# Shaping a nanobody against a Fusobacterium RidA protein

The target is a RidA family protein from Fusobacterium: MKKIVYNVPENTRMTFPFSHAAEADGVIYLSGQPSMNLATGEFIDGNFEEQFEQCFKNLEAVLKAAELDNSNVIKCTVFLTDMRDFPLMNELYKKKFKNPYPARSCFSVTGLPMGAKVEIEMIAKR

The starting binder is a 123-residue nanobody: QVQLQESGGGLVQAGGSLRLSCAASERIFDNADMGWFRQAPGREREFLAQIRWDDGETYYAESVKDRTTISRDNAKNTVYLEMNNLNADDTGIYFCAARLFLDKYYWYYKIYWGQGTQVTVSS

The two are predicted to dock like this:
């Protein structure tokens, strides 16, 4: 088994000990994305909707680097810091996919990096 | 506020070496990753090298890793960049950066940039 990694964009920011995605056997595991500027690694603060949209923008850029799109996503996990955001999350989320939807987990956590309100990870298949 | 000051730039002959220093205004290396970037005119800023705060592990951009070394001196609060076998494509402004962790869980950080130092490689 050979691991292929994706980092988007290459060589524009200081590294972390993870890749934006890793692929093996046609399954692509995307790192969780809070509301970050992918090129700089700096956090983009905002209200819940703004952070949610940035998370998806980042994930879609990583999918594109692997020549995939949202239709290849088979699992999403949505991390919240406040379950009161679930209704708005759900409204924004359903606009990102067409039927059939990927599998999903959603739950709240004590905290996310940079004090983010939301972080999203995905698993995709070619 | 953390301030970073680069030094050691200037004119260098092709095939020569550069040695840059970056002094931090405060003692930060216990909780800051330090890095070097460069920017040629009209191009985006490019990552060159990084040294981790905790274990000193180094990372290099693939394009320069064979001729580049990052190091630090915690007692002097200074990080260094050494690059050999320079060519015209190495001309640009070289920036020091610090990714300073602001909390005890290392969840929260801020990135500080130096003002940059010009390196010009003559043919």
């Amino acid at each position: 088994m050979k691991k292929i990694v994706y980092n988007v964009p290459e060589n524009t920011r200081m590294t972390f000990p993870f890749s934006h995605a890793a692929e093996a056997d046609g399954v692509i595991y995307l790192s969780g994305q809070p509301s970050m500027n992918l090129a700089t690694g700096e956090f983009i603060d905002g209200n819940f909707e703004e952070q949610f949209e940035q998370c998806f923008k980042n994930l879609e850029a990583v999918l594109k680097a692997a020549e995939l799109d949202n239709s290849n996503v088979i699992k999403c996990t949505v991390f919240l810091t406040d379950m009161r955001d679930f209704p708005l999350m759900n409204e924004l989320y359903k606009k990102k996919f067409k039927n059939p939807y990927p599998a999903r987990s959603c739950f709240s956590v004590t905290g996310l990096p940079m004090g983010a309100k939301v972080e999203i990870e995905m698993i995709a298949k070619r | 506020q953390v301030q970073l000051q680069e030094s050691g730039g200037g004119l260098v002959q092709a095939g020569g070496s550069l040695r840059l220093s970056c002094a931090a205004s405060e003692r930060i290396f216990d909780n800051a990753d330090m890095g070097w970037f460069r920017q040629a005119p009209g191009r985006e800023r490019e990552f060159l090298a990084q040294i981790r705060w905790d274990d000193g592990e180094t990372y290099y951009a693939e394009s320069v890793k064979d001729r580049t070394t990052i190091s630090r001196d915690n007692a002097k609060n200074t990080v260094y960049l050494e690059m050999n076998n320079l060519n015209a494509d190495d001309t640009g402004i070289y920036f020091c950066a610090a990714r300073l962790f602001l909390d005890k869980y290392y969840w929260y950080y801020k990135i500080y940039w130096g003002q940059g130092t010009q390196v010009t490689v003559s043919s």

The site is a group of target loops, around Asn11 to Phe16, Gly41 and Met114. At the outset, the binder's framework and CDR2 meet the first stretch, while CDR3 reaches across all three. Residues are numbered sequentially along each chain, not by an antibody scheme.

All structures and binding changes here are computed from modelled interfaces, not measured. Each trial is compared with the parent sequence, the best design up to that point.

## The binder's face around target Met14

Is Arg52→Asp a gain or a loss for binding? A predicted gain. In CDR2, Arg52 only grazes target Pro17, and the aspartate has no lasting contact, though binder Tyr59 now rests against target Thr15. The benefit may come from removing a long, positive side chain near a loop that carries its own positive charge, target Arg13. Asp52 joins the parent sequence.

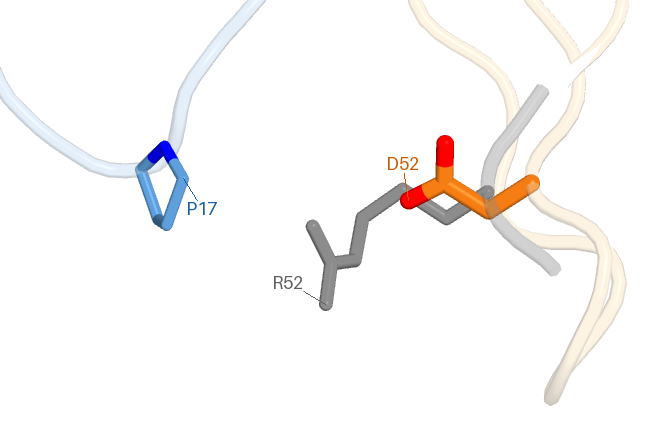
Arg52→Asp near target Pro17, with the old side chain gray, the new one orange and target residues blue, as in all the close-ups. These views use one predicted model apiece and draw its polar contacts as dashes; only those that persist from model to model count as bonds in the text.

Would Gly35→Asp + Tyr108→Arg make a stronger or weaker binder? Neither: it is predicted to be comparable. In CDR1, Asp35 loses the glycine's faint contact with target Met14. In CDR3, Arg108 keeps the tyrosine's contact with target Met114 but not Gly115. The binder also shifts, moving its Phe37 from target Arg13 and Met14 to Thr40, while its Gln50 hydrogen bonds to Arg13. Gains and losses seem to cancel, and the parent stays.

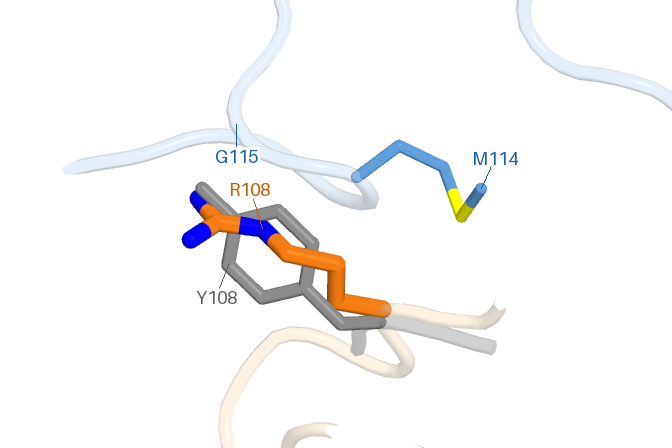
Tyr108→Arg beside target Met114 and Gly115.

What is the short verdict on Ala97→Arg + Ile111→Val? A steep predicted decline. In the parent's CDR3, Ala97 brushes target Met14 and Ile111 leans on target Glu42. The variant cannot be placed reliably on the target, so there are no new contacts to read. Arginine may be too large for the alanine's space, but the shortened side chain at 111 could also contribute.

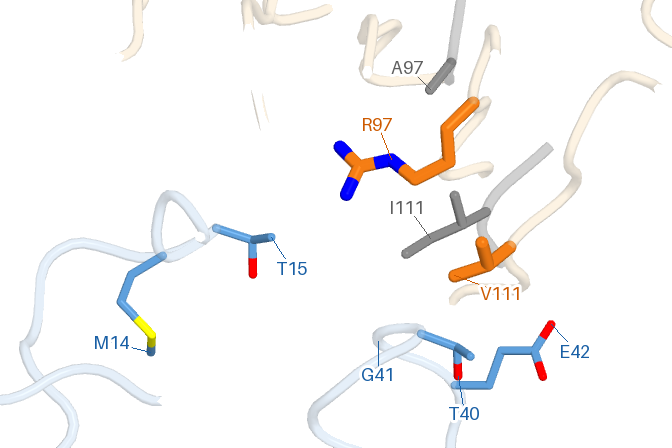
Ile111→Val and Ala97→Arg, with target Met14, Thr15, Thr40, Gly41 and Glu42.

What does Gly35→Asp + Gln50→Glu do to affinity? It raises it, in the model. CDR2's Gln50 lies against target Met14 and Thr15 and hydrogen bonds to the latter. Glu50 instead lies along target Arg13 and forms a salt bridge with it, while Asp35 gives up the glycine's light touch on Met14.

The binder settles into a new pose. Its Phe47 and Tyr59 rest against Arg13, its Phe37 moves to target Thr40, and Phe47 loses a backbone hydrogen bond to target Asn11. Acidic and aromatic groups suit an arginine well, so the new surroundings of Arg13 plausibly explain the gain. Both mutations enter the parent sequence.

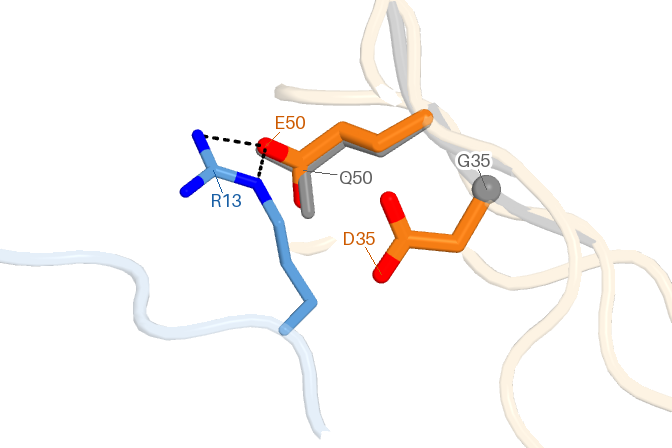
Gln50→Glu and Gly35→Asp near target Arg13, with the old binder laid onto the new pose.

## CDR2 and CDR3 around target Arg13 and Phe16

Does Met34→Ser + Phe101→Pro count as a gain or a loss? Seemingly a large loss, going by the prediction. CDR3's Phe101 sits against target Phe16, a hydrophobic pairing that proline does not keep, and binder Ile111 slips off target Gly41. Position 34 in CDR1 has no regular target contact either way, though losing methionine could disturb the nanobody's core. The parent is kept.

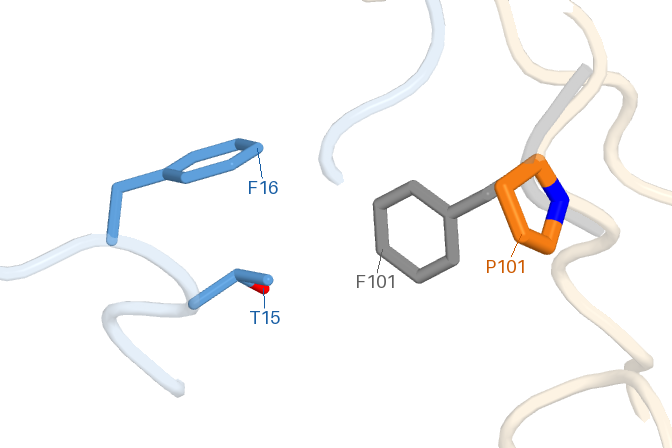
Phe101→Pro near target Thr15 and Phe16.

Is the binder stronger or weaker with Tyr59→Trp + Arg99→Gln? Much weaker, as modelled. The larger ring at 59 in CDR2 loses the tyrosine's contact with target Arg13. In CDR3, Arg99 only skims target Thr15 and Thr40, whereas Gln99 hydrogen bonds to Arg13. That new bond evidently does not make up for what the pair costs.

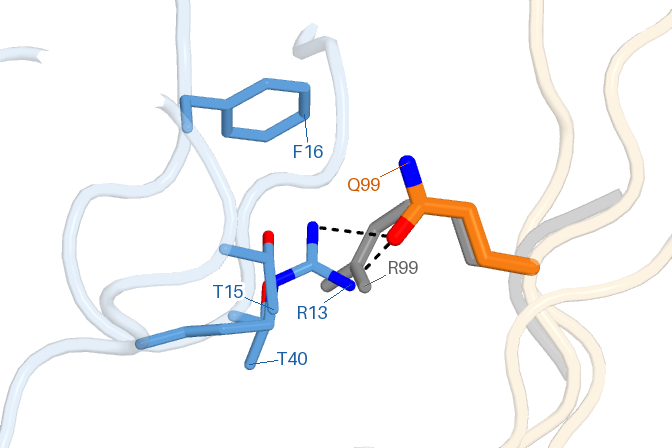
Arg99→Gln with target Arg13, Thr15, Phe16 and Thr40.

How would you sum up Glu50→Asp + Arg99→Gln? A sharp decline in predicted binding. Asp50 keeps the salt bridge to target Arg13 but no longer lies along its side chain, and Gln99 merely grazes Arg13 and Thr15. Binder Tyr59 leaves Arg13 and binder Trp107 leaves target Phe16, although backbone hydrogen bonds form with target Asn11 and Met114. Glutamate's extra reach may matter, but losing Arg99 could equally be responsible.

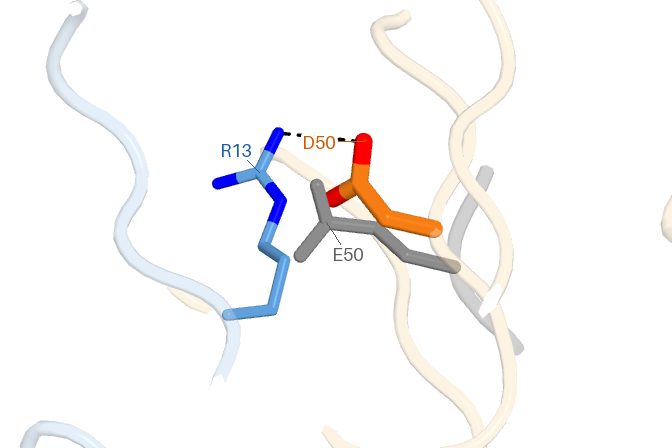
Glu50→Asp beside target Arg13.

What happens to affinity with Asp52→Tyr + Tyr108→Ile? It is predicted to fall steeply. In the parent's present pose, Asp52 also forms a salt bridge with target Arg13, while a tyrosine there only brushes Arg13 and Thr15. Ile108 reduces the contact with target Met114 to a light touch. Both parts of the interface loosen, so neither mutation can be singled out.

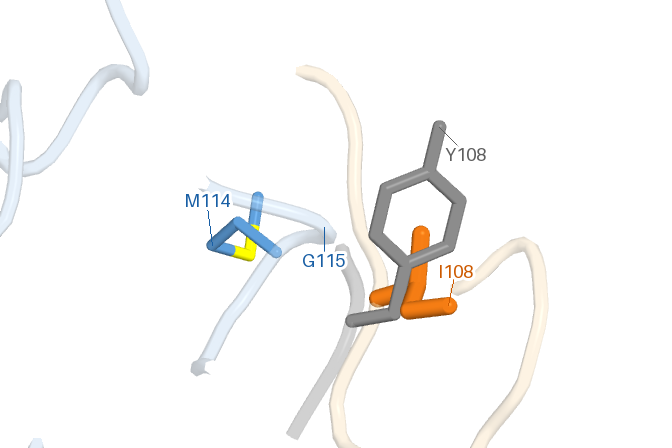
Tyr108→Ile beside target Met114 and Gly115.

Is Phe101→Ala + Tyr109→Trp a gain or a loss? A large computed loss. Ala101 appears too short to reach target Phe16. CDR3's Tyr109 nestles among target Phe16, Gly41 and Met114 and hydrogen bonds to the Gly41 backbone. Tryptophan keeps Phe16 and Met114 and adds target Met36, but loses Gly41 and the bond. Extra hydrophobic bulk at 109 does not rescue this pair.

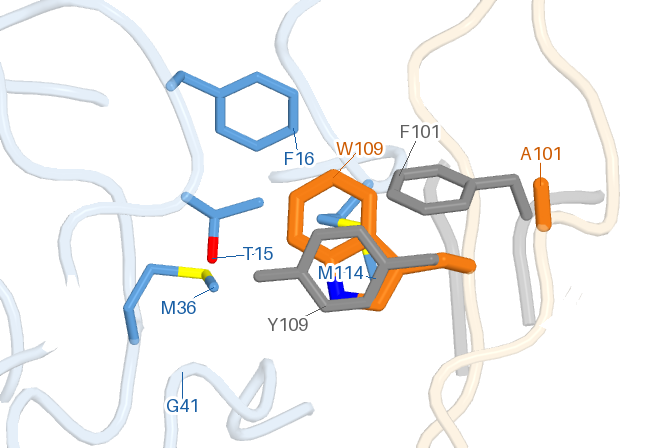
Tyr109→Trp and Phe101→Ala, with target Thr15, Phe16, Met36, Gly41 and Met114.

Would Glu50→Gln + Asp52→Trp bind more strongly or more weakly? Far more weakly, the model suggests. Both residues give up their salt bridges to target Arg13. Gln50 just skims target Arg13, Met14 and Thr15, and Trp52 settles on Thr15, while binder Trp107 trades target Phe16 for Pro113. Neutral contacts seem a poor substitute for pairing the arginine's charge.

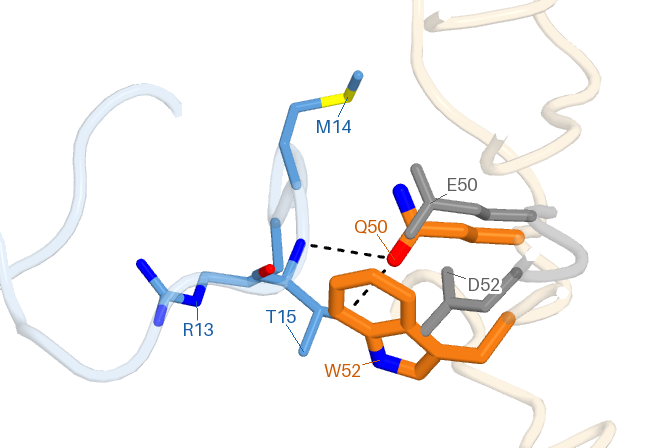
Glu50→Gln and Asp52→Trp, with target Arg13, Met14 and Thr15.

In brief, what comes of Arg99→Asn + Phe101→Arg? A large predicted decline. Asn99 makes only passing contact with target Arg13, and Arg101 abandons target Phe16. Binder Asp35 gains a salt bridge to Arg13 and Glu50 reaches target Thr15, but binder Tyr59, Ile111 and Trp113 lose their contacts with target Arg13, Gly41 and Glu42, respectively. An added charge pair apparently cannot offset so much lost packing.

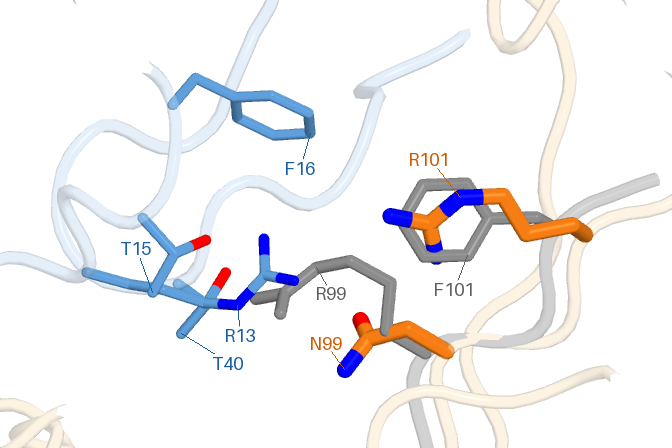
Arg99→Asn and Phe101→Arg, with target Arg13, Thr15, Phe16 and Thr40.

## Between target Gly41 and Met114

What does Tyr59→Trp + Tyr109→Arg do to affinity? It lowers it sharply, by prediction. This time Trp59 stays against target Arg13, but Arg109 keeps none of the tyrosine's contacts with target Phe16, Gly41 and Met114. The binder shifts, pulling its Phe101 off Phe16 and its Ile111 off Gly41, while its Arg99 bonds to the target's Thr40 backbone and its Trp107 meets target Pro113 and Met114. A charged side chain probably fits poorly in the largely nonpolar space that Tyr109 fills.

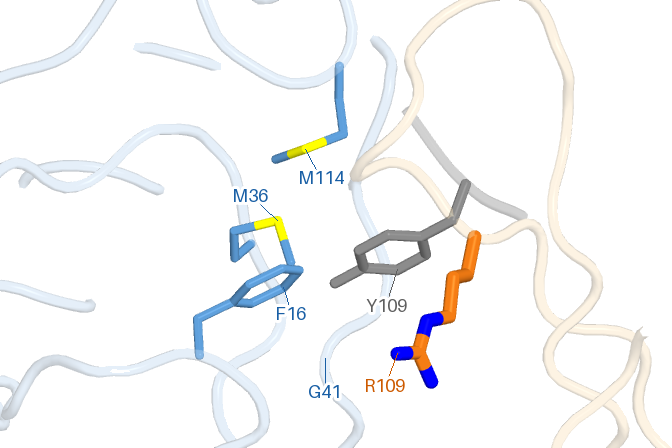
Tyr109→Arg with target Phe16, Met36, Gly41 and Met114.

Is Asp52→Tyr + Tyr109→Arg a gain or a loss? A heavy loss in the model. The pair removes both the acid that meets target Arg13 from position 52 and the ring that links target Phe16, Gly41 and Met114. No dependable binding arrangement emerges, so the variant's contacts cannot show which change matters more.

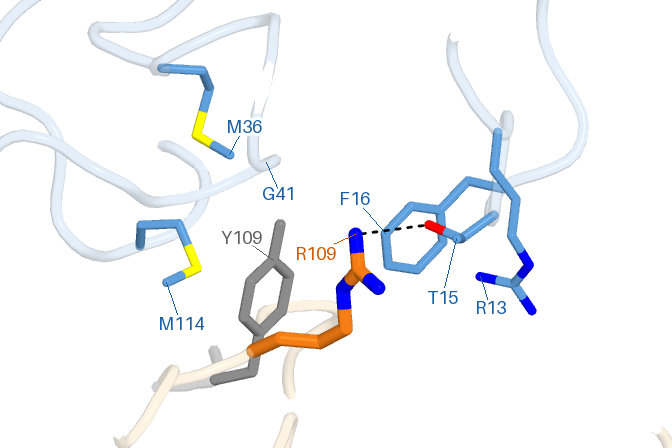
Tyr109→Arg with target Arg13, Thr15, Phe16, Met36, Gly41 and Met114.

Does Asp52→Asn + Tyr106→Gln give a stronger or weaker binder? A stronger one, as predicted. Asn52 gives up the salt bridge to target Arg13, and Gln106 in CDR3 loses the tyrosine's glancing contact with target Pro113 and Met114. Neither new residue holds the target, but binder Trp107 now rests on Pro113 and forms a backbone hydrogen bond with Met114. Removing the neighbouring ring may let Trp107 settle closer, though the two mutations cannot be separated. Both pass into the parent sequence.

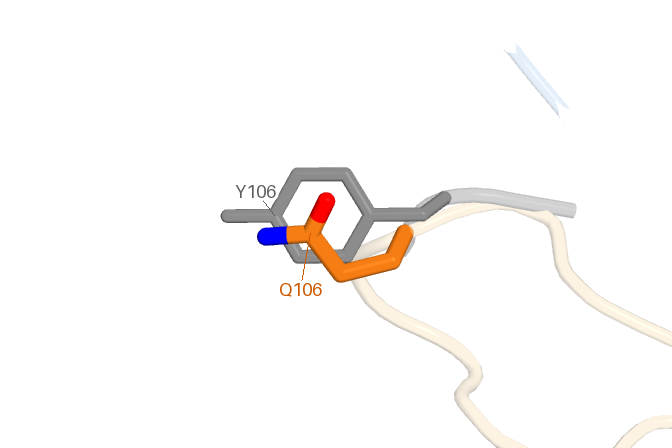
Tyr106→Gln, with no target residue close enough to be drawn.

## The Arg13 and Met114 sides of the site

How would you describe the effect of Glu50→Gln alone? A steep computed decline. Glutamine still lies along target Arg13 and hydrogen bonds to it, but the salt bridge is gone. The two side chains are nearly the same shape, so this single mutation points to the negative charge as what matters. Glu50 stays.

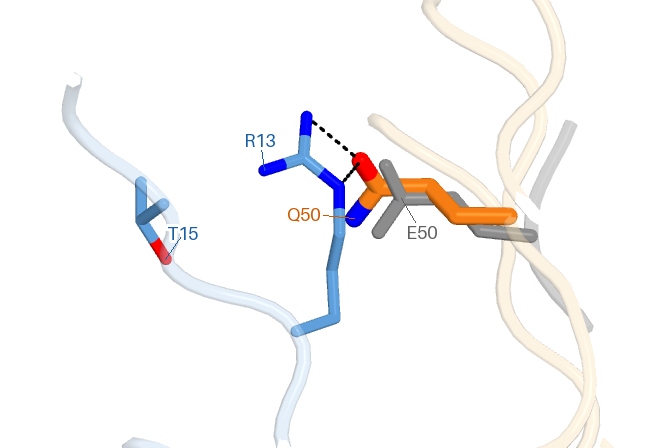
Glu50→Gln beside target Arg13 and Thr15.

What does Asp54→Glu + Tyr108→Asn do to affinity? Nothing meaningful: predicted affinity holds steady. Neither acid at 54 in CDR2 engages the target, and Asn108 rests on target Met114 as the tyrosine does. That contact apparently needs no aromatic ring. The parent is unchanged.

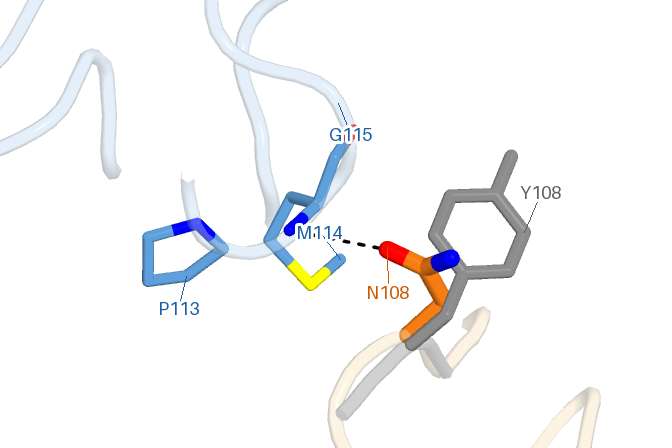
Tyr108→Asn with target Pro113, Met114 and Gly115.

## What this target asks of a binder

The best design overall carries Gly35→Asp + Gln50→Glu + Arg52→Asn + Tyr106→Gln: QVQLQESGGGLVQAGGSLRLSCAASERIFDNADMDWFRQAPGREREFLAEINWDDGETYYAESVKDRTTISRDNAKNTVYLEMNNLNADDTGIYFCAARLFLDKYQWYYKIYWGQGTQVTVSS

It is predicted to bind far better than the starting nanobody, and its modelled interface has moderate confidence.

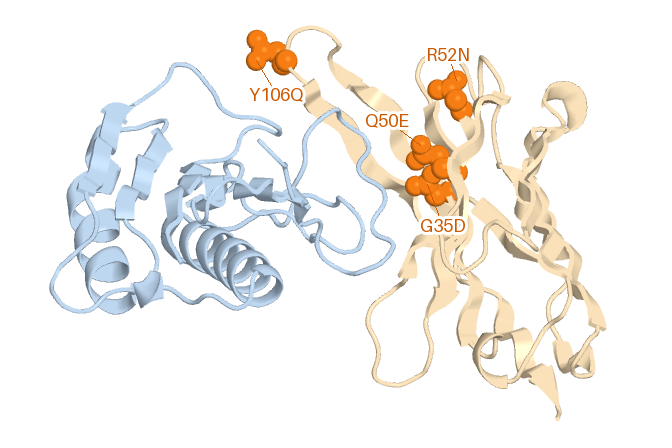
The whole final complex, with the target pale blue, the binder pale orange and the side chains that differ from the start as orange spheres.

The predictions favor an acid at binder position 50, paired with target Arg13 and flanked by binder Phe47 and Tyr59. Glutamate has the best support, and its charge is the clearest requirement. Position 52 does well with a small polar residue and need not be charged.

In CDR3, they favor Phe101 against target Phe16, and Tyr109 linking Phe16 and Met114 while bonding to the Gly41 backbone. Binder Trp107 covers target Pro113 and Met114, and binder Ile111 meets target Gly41 and Glu42. The framework completes the interface, with Phe37 and Trp113 at target Thr40, and Glu46, Ala61 and Ser63 at target Asn11. Positions 54, 106 and 108 appear to offer some freedom, although Ile108 belongs to a losing pair.

The predictions argue most directly against neutralizing Glu50. They also disfavor large rings at 52, tryptophan at 59, arginine at 97, and replacing Arg99, Phe101 or Tyr109, though that evidence comes only from paired mutations.